# Mutating a helical minibinder against a Streptomyces WXG100 protein

The starting design is a 77-residue minibinder whose two helices lie along the largely helical surface of a Streptomyces WXG100 family type VII secretion target.

Target sequence: MSWSDFKVALGQLQAAVGSVNGEAGNIAGSMSSISGEFAKIGSAWQSPASMTLQEVQEWFARSSSDLHALLEDVGRRLQVAYDNYHQVETTNTGNLT

Starting binder: MSEEEKELLRRLREAREKAVKDPISTIENGLAEGDDPDDILEKAKKVMKEQMKEIKGIARELLEVVIKRIEELEEEQ

Predicted starting complex, target first:
């Protein structure tokens, strides 16, 4: 890998970390909003369907947690890769002077 | 970020936005048709499960693409 290719890859890793972490936050916010909307619907309905709604809410909480953990794993892998490449860049830049 | 990663993030955002709208639309349409609330909730549950499966599938594709790109970068050193 050339020096210029290496520096491009480092910049792309840094940008990817930001993008993935931002989307993980957006998903967490959207999942919280969906939970809130279903709670409002459940409160407005005086219905024997309350057990079905409770099952949906519990399943959704677990599924949302799994999704968030998956995106956190992506972000963590990107961050580790960036940190490793950044440390190599720092060492090699010092050697060039 | 690779073009493939950018496209997967775009798809993920689009799927998330639908996952907010579609279950609520399912409930609203069922009420407009005069359907039984239990049937409406079962239909909404099915929609939510299908959408969560899609979102998780996209997120898994993103994880695989990211792992592969990192491995390729490490092999080029």
């Amino acid at each position: 890998m050339s020096w210029s290719d290496f520096k491009v890859a480092l910049g792309q890793l840094q940008a990817a970390v930001g993008s993935v972490n931002g989307e993980a936050g957006n998903i967490a916010g959207s999942m919280s909003s969906i939970s809130g909307e279903f709670a409002k619907i459940g409160s407005a309905w005086q219905s024997p369907a309350s057990m079905t709604l409770q099952e949906v809410q519990e399943w959704f909480a677990r599924s949302s947690s799994d999704l968030h953990a998956l995106l956190e794993d992506v972000g963590r892998r990107l961050q580790v890769a960036y940190d490793n490449y950044h440390q190599v860049e720092t060492t090699n830049t010092g050697n060039l002077t | 970020m690779s073009e493939e990663e950018k496209e997967l993030l775009r798809r993920l955002r689009e799927a998330r936005e639908k996952a907010v709208k579609d279950p609520i639309s399912t409930i609203e349409n069922g009420l407009a048709e005069g359907d039984d609330p239990d049937d409406i909730l079962e239909k909404a549950k099915k929609v939510m499960k299908e959408q969560m499966k899609e979102i998780k599938g996209i997120a898994r594709e993103l994880l695989e693409v990211v792992i592969k790109r990192i491995e390729e970068l490490e092999e080029e050193q």

The binder's first helix runs past target Glu23, Ile27, Ile34 and Phe38. Its second stretches from target Trp45, past Trp59, Leu67 and Val74, to Tyr85. All structures and binding outcomes here are predictions, with no experimental measurements behind them. Each mutant is built on and compared with the best design so far, called the parent sequence. Mutations always refer to the binder.

## A59T/E74L

Binder Ala59 rests against target Leu70, and Glu74 makes a backbone hydrogen bond with target Tyr85. For A59T/E74L, the model expects binding to fall sharply, and it cannot place the binder reliably. Threonine is branched and less comfortable in a helix than alanine, but either mutation could be responsible.

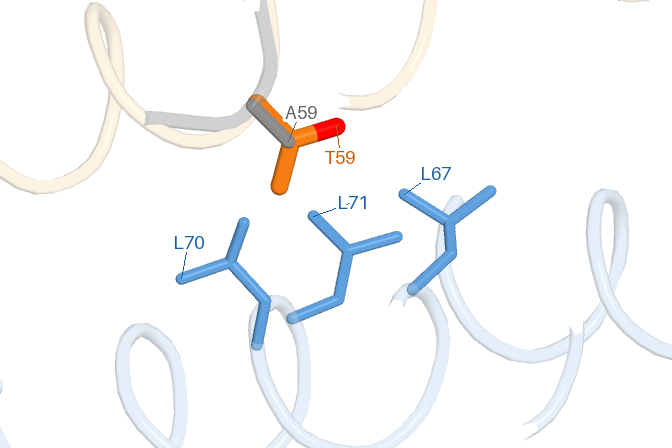
A59T laid onto the parent's pose near target Leu67, Leu70 and Leu71, with the old side chain gray, the new one orange and target residues blue. Only one of the repeated predictions is pictured each time, with dashes for its possible hydrogen bonds; the text goes by what most predictions agree on, which may be fewer bonds.

## I58T/Q77N

Binder Ile58 has no consistent target contact, while Gln77 lies against target Tyr85. Predicted binding after I58T/Q77N is far worse than the parent's, with no dependable pose. Threonine might weaken the binder's own hydrophobic packing, though the contacts don't settle the cause.

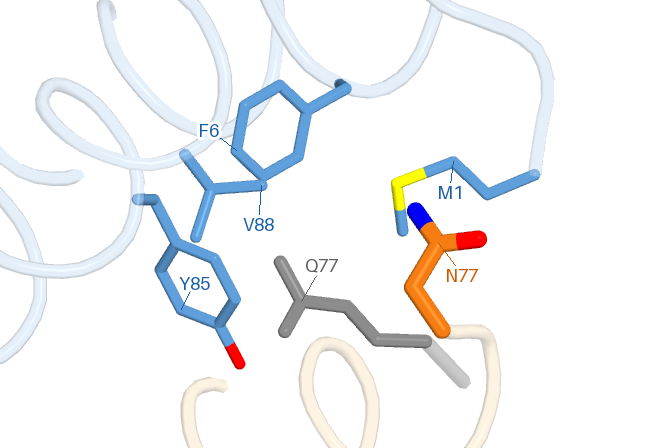
Q77N with target Met1, Phe6, Tyr85 and Val88.

## P37Q/L63F

Binder Pro37 grazes target Trp45 and Ala49, and Leu63 sits on target Leu70 and Val74. Modelled binding after P37Q/L63F is much weaker, and the docking becomes uncertain. A rigid ring may fit poorly at 63, or losing proline may disturb the start of the second helix.

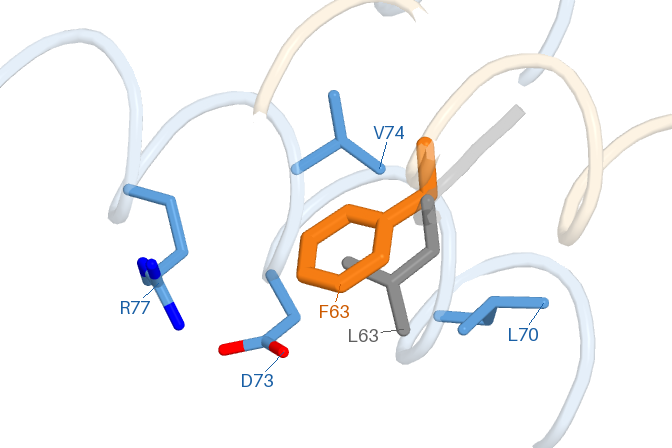
L63F with target Leu70, Asp73, Val74 and Arg77.

## R16G/Q77N

Binder Arg16 forms a salt bridge with target Glu23, hydrogen-bonds to Ser30 and lies along Asn26 and Ile27. Gln77 touches target Tyr85. Basically, R16G/Q77N pushes predicted binding downward. Gly16 only brushes target Ile27 and Ser30, and Asn77 trades Tyr85 for a faint contact with target Phe6. Losing arginine's polar bonds is a plausible cause, although Q77N may contribute.

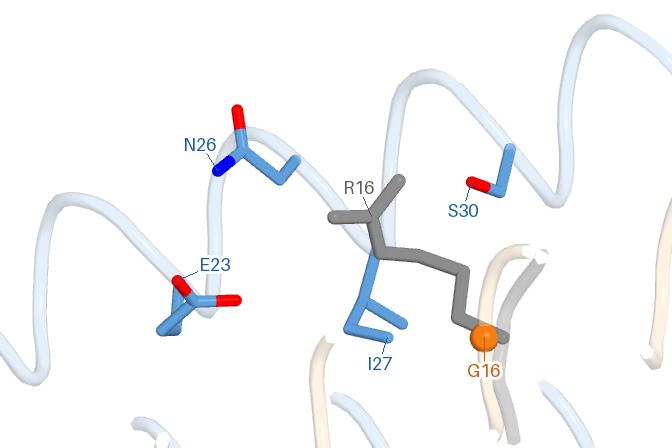
R16G with target Glu23, Asn26, Ile27 and Ser30.

## I27D/I40F

Binder Ile27 nestles against target Phe38, Ile41 and Trp45, whereas Ile40 makes no lasting target contact. For I27D/I40F, the model expects binding to drop steeply and finds no convincing pose. Burying aspartate in that greasy patch should be costly, but I40F is not tested separately.

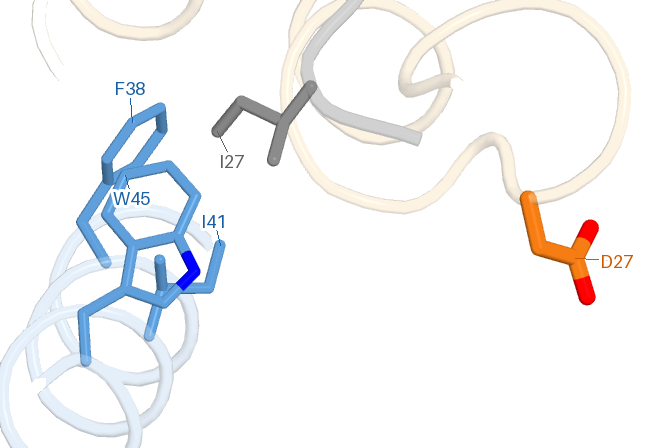
I27D laid onto the parent's pose beside target Phe38, Ile41 and Trp45.

## L41I/K56F

Binder Leu41 touches target Trp45, Ala49, Thr52 and Leu53. Lys56 lies across target Ser63 and Leu67 and pairs with Asp66. Computed binding after L41I/K56F is far below the parent's, with no trustworthy placement. Phenylalanine cannot keep the salt bridge, and isoleucine moves a branch next to the backbone, so both are suspects.

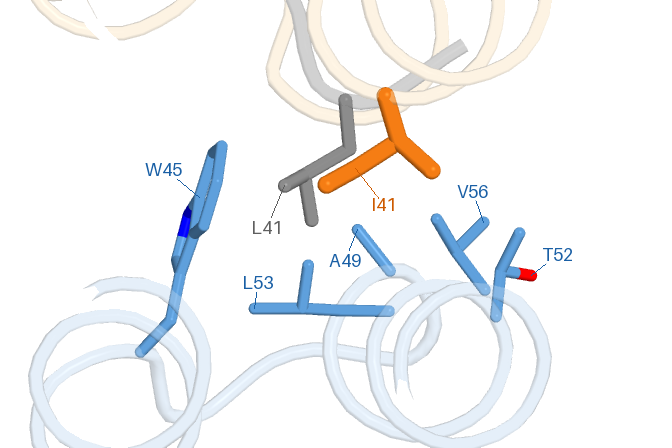
L41I with target Trp45, Ala49, Thr52, Leu53 and Val56.

## L9S

Binder Leu9 leans on target Glu23. Predicted binding after L9S is much weaker, and the binder has no well-defined pose. This single mutation shows that a modest contact can mark an important position. Leucine probably supplies nonpolar surface and helix stability that serine lacks.

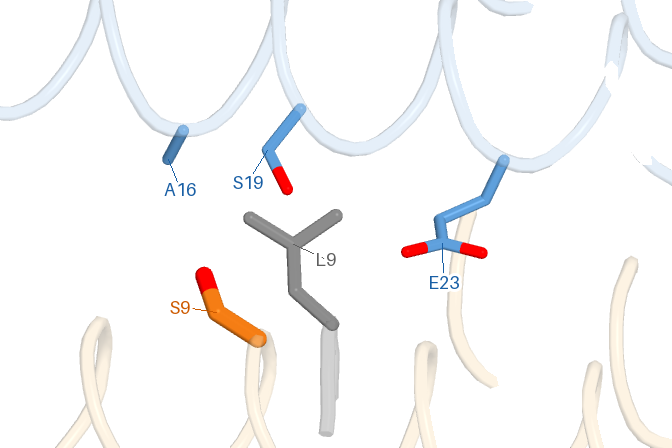
L9S with target Ala16, Ser19 and Glu23.

## R69W

Binder Arg69 only skims target Gln12, Leu13, Ala16 and Leu78. Basically, R69W pushes modelled binding upward. Trp69 settles firmly against those same residues, and its broad ring likely covers this mostly nonpolar patch better than a flexible, charged chain. The gain comes even though binder Glu74 loses its hydrogen bond to target Tyr85 and binder Glu28 now sits near the like-charged target Glu37. R69W joins the parent sequence.

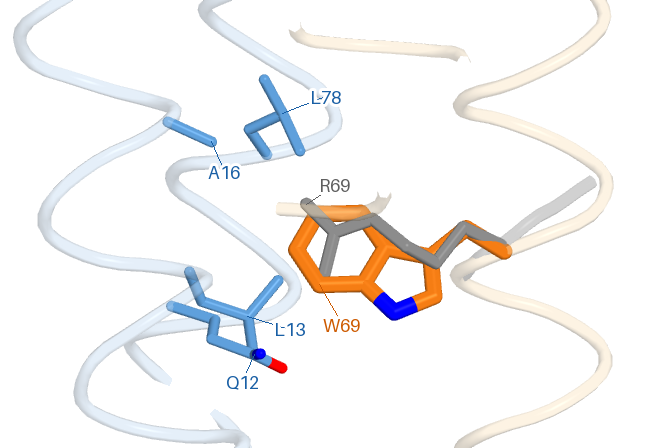
R69W with target Gln12, Leu13, Ala16 and Leu78.

## L41I/M52F

Binder Leu41 now contacts target Trp45, Thr52 and Leu53, while Met52 spans target Trp59, Phe60, Ser63 and Leu67. For L41I/M52F, the model expects binding to fall a long way. Ile41 keeps those neighbors and adds target Ile41 and Val56. Phe52, however, retains only the aromatics, and binder Lys56 loses its hydrogen bond to target Ser63. That suggests methionine's flexible reach matters, but L41I appears in an earlier poor mutant and cannot be cleared.

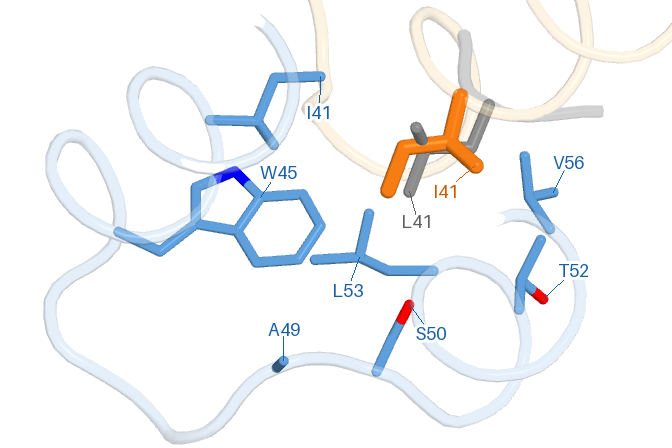
L41I with target Ile41, Trp45, Thr52, Leu53 and Val56.

## L63R/E74D

Binder Leu63 covers target Leu70 and Val74, and Glu74 hardly reaches target Tyr85. Predicted binding after L63R/E74D is better than that of the parent. Arg63 keeps leucine's contacts and adds a salt bridge to target Asp73, despite the positive target Arg77 nearby. Asp74 has no stable target contact, and the Glu28 charge clash disappears. Arginine's greasy stem and charged tip seem suited to this spot, though its effect isn't isolated. Both mutations carry forward.

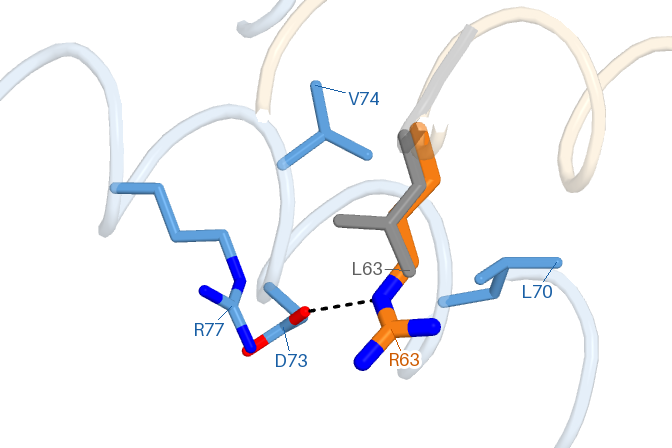
L63R with target Leu70, Asp73, Val74 and Arg77.

## R60Y

Binder Arg60 makes glancing contact with target Leu70. Computed binding after R60Y is about the same. Tyr60 sits more fully against Leu70, but extra contact at what is probably the interface rim seems to buy little. The parent keeps Arg60.

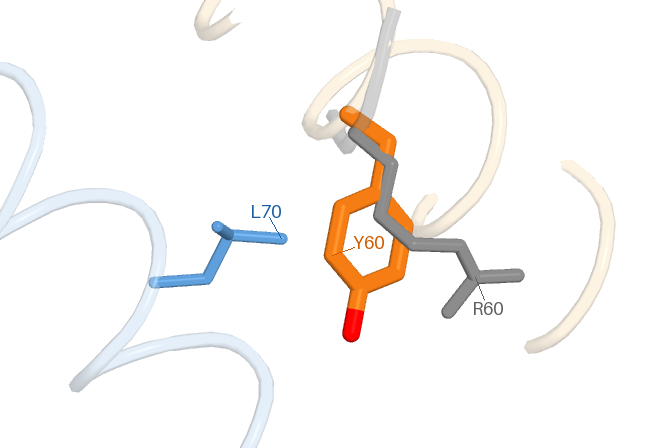
R60Y with target Leu70.

## R63W/W69M

Binder Arg63 touches target Leu70 and Val74 and pairs with Asp73. Trp69 covers target Gln12, Leu13, Ala16 and Leu78. Basically, R63W/W69M pushes predicted binding far downward, leaving no credible pose. The mutant gives up both a salt bridge and the broad ring at 69. It also echoes L63F, hinting that aromatics suit position 63 poorly.

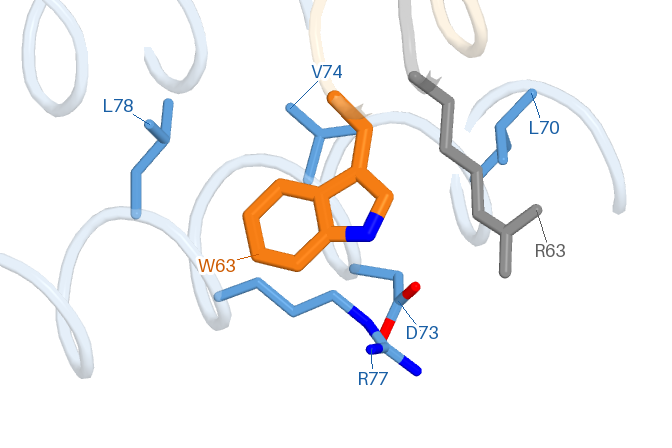
R63W with target Leu70, Asp73, Val74, Arg77 and Leu78.

## M52R/K56R

Binder Met52 lies among target Trp59, Phe60, Ser63 and Leu67. Lys56 touches target Leu67, hydrogen-bonds to Ser63 and pairs with Asp66. For M52R/K56R, the model expects binding to decline heavily. Arg52 takes over polar bonds to target Ser63 and Asp66 but abandons Phe60 and Leu67, while Arg56 scarcely reaches target Asp66 and Leu70. The salt bridge merely changes hands, and the lost hydrophobic contact is probably the cost.

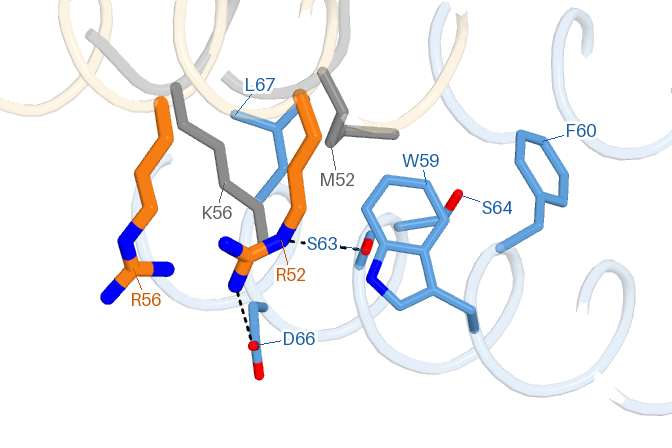
M52R and K56R with target Trp59, Phe60, Ser63, Asp66 and Leu67.

## R16S/I70Q

Binder Arg16 bonds with target Glu23 and Ser30, and Ile70 fits against target Arg77, Leu78 and Ala81. Modelled binding after R16S/I70Q is far worse than the parent's, and the pose shifts. Ser16 just grazes target Glu23. Gln70 hydrogen-bonds to target Arg77 but loses Leu78 and Ala81, and binder Val20 leaves target Ile34. Weakening a grip on each helix plausibly lets the binder slide.

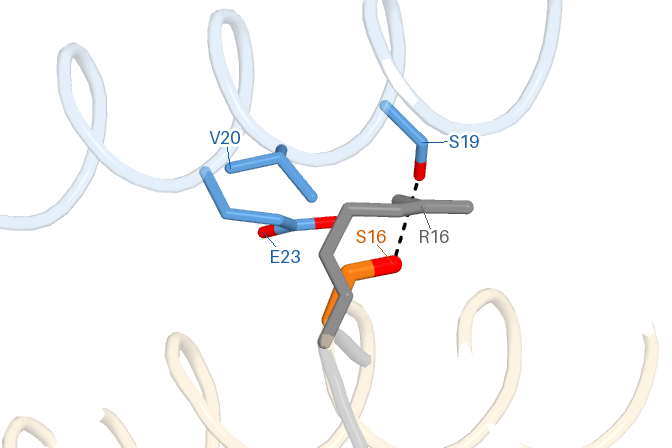
R16S near target Ser19, Val20 and Glu23, with the old binder laid onto the new pose.

## L12V/M48Q

Binder Leu12 contacts target Glu23 and Leu71, and Met48 reaches target Phe38, Val56, Trp59 and Phe60. Predicted binding after L12V/M48Q is weaker. The shorter Val12 keeps only a light touch on target Glu23, and Gln48 retains just target Phe60. Glutamine is close to methionine in length, but its polar amide likely suits this aromatic cluster poorly. Either loss could matter.

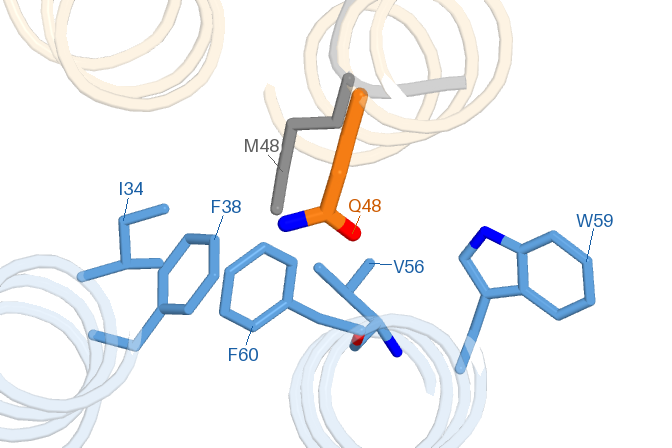
M48Q with target Ile34, Phe38, Val56, Trp59 and Phe60.

## K49W/A59F

Binder Lys49 lies along target Trp59, and Ala59 faces target Leu70. Basically, K49W/A59F pushes computed binding steeply downward, with no reliable docking. Taken with A59T, this suggests little room at position 59, although neither substitution is tested alone.

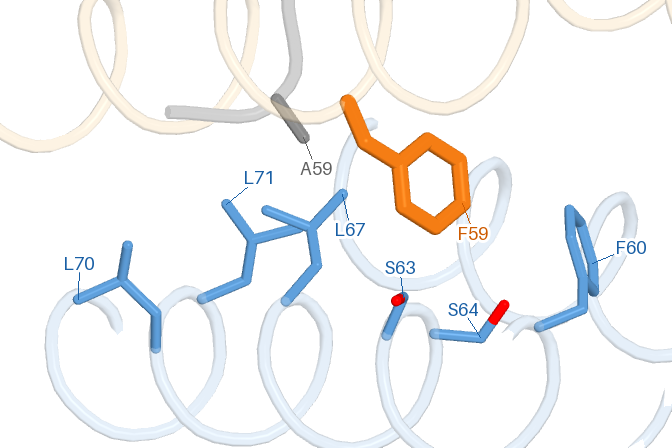
A59F with target Phe60, Ser63, Leu67, Leu70 and Leu71.

## I55L/E76K

Binder Ile55 meets target Leu67, and Glu76 meets target Met1. For I55L/E76K, the model expects binding to rise. Leu55 and Lys76 keep the same partners, while binder Ala59, Leu62 and Gln77 pick up target Leu71, Val74 and Tyr85, respectively. Leucine favors helices more than isoleucine does and may let this one seat more closely, but the credit cannot be divided. Both mutations enter the parent sequence.

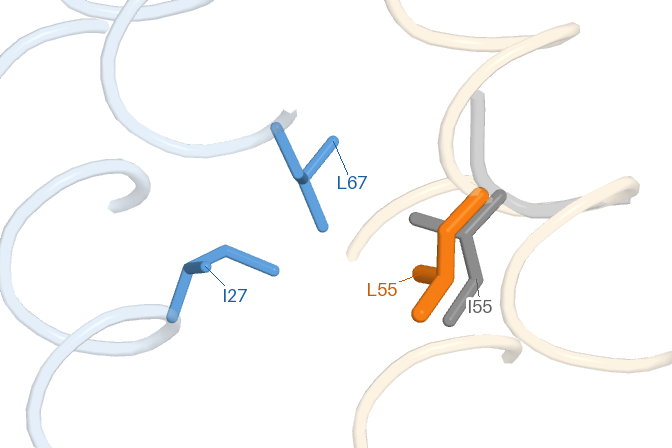
I55L with target Ile27 and Leu67.

## L12I/L73K

Binder Leu12 touches target Glu23 and Leu71. Leu73 lies against target Leu13 and Tyr85, with a backbone hydrogen bond to the latter. Predicted binding after L12I/L73K is far worse than the parent's. Ile12 only brushes its partners, and Lys73 keeps the hydrogen bond but loses the side-chain contacts. Binder Arg16 also loses its bond to target Ser30. Leucine's shape at 12 and its nonpolar character at 73 may both count.

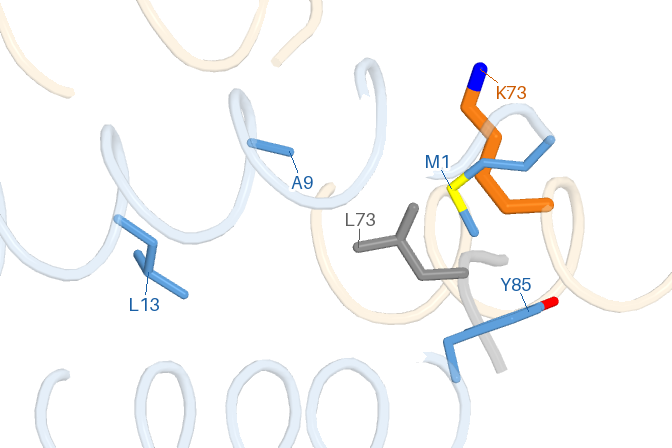
L73K with target Met1, Ala9, Leu13 and Tyr85.

## What this target wants from a binder

The best design carries I55L/L63R/R69W/E74D/E76K. It has a confidently modelled interface and is predicted to bind far better than the start.

Final binder: MSEEEKELLRRLREAREKAVKDPISTIENGLAEGDDPDDILEKAKKVMKEQMKELKGIARELREVVIKWIEELDEKQ

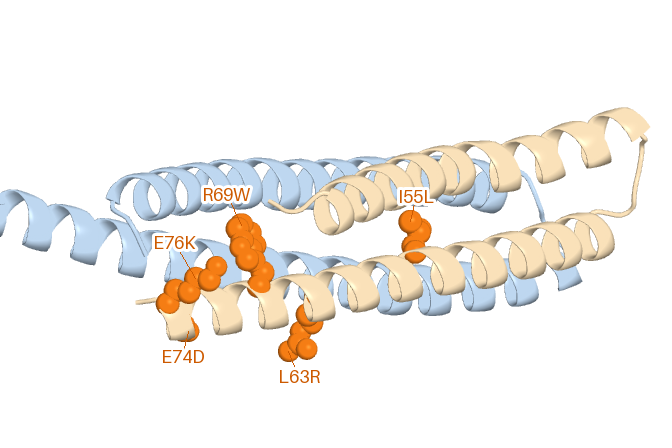
The whole final complex, with the target pale blue, the binder pale orange and side chains that differ from the start as orange spheres.

The predictions favor a long hydrophobic strip on the binder. Ile27 and Leu41 cover the target region around Phe38 and Trp45. Flexible Met48 and Met52 fit against target Trp59 and Phe60, followed by Leu55 on target Leu67 and a small Ala59 on target Leu70 and Leu71. Trp69, Ile70 and Leu73 cover the patch around target Leu13, Leu78 and Tyr85, and leucines at 9 and 12 support the first helix.

Alongside that strip, the predictions favor long, positive side chains that combine nonpolar contact with a salt bridge. Binder Arg16 pairs with target Glu23, Lys56 with Asp66, and Arg63 with Asp73.

They disfavor polar or charged replacements within the strip, short residues at 16, extra bulk at 59, aromatics at 52, 56 or 63, and branching next to the backbone at 12 or 41. Most of those warnings come from paired mutations and remain tentative. The clearest single-position evidence favors keeping leucine at 9 and placing tryptophan at 69.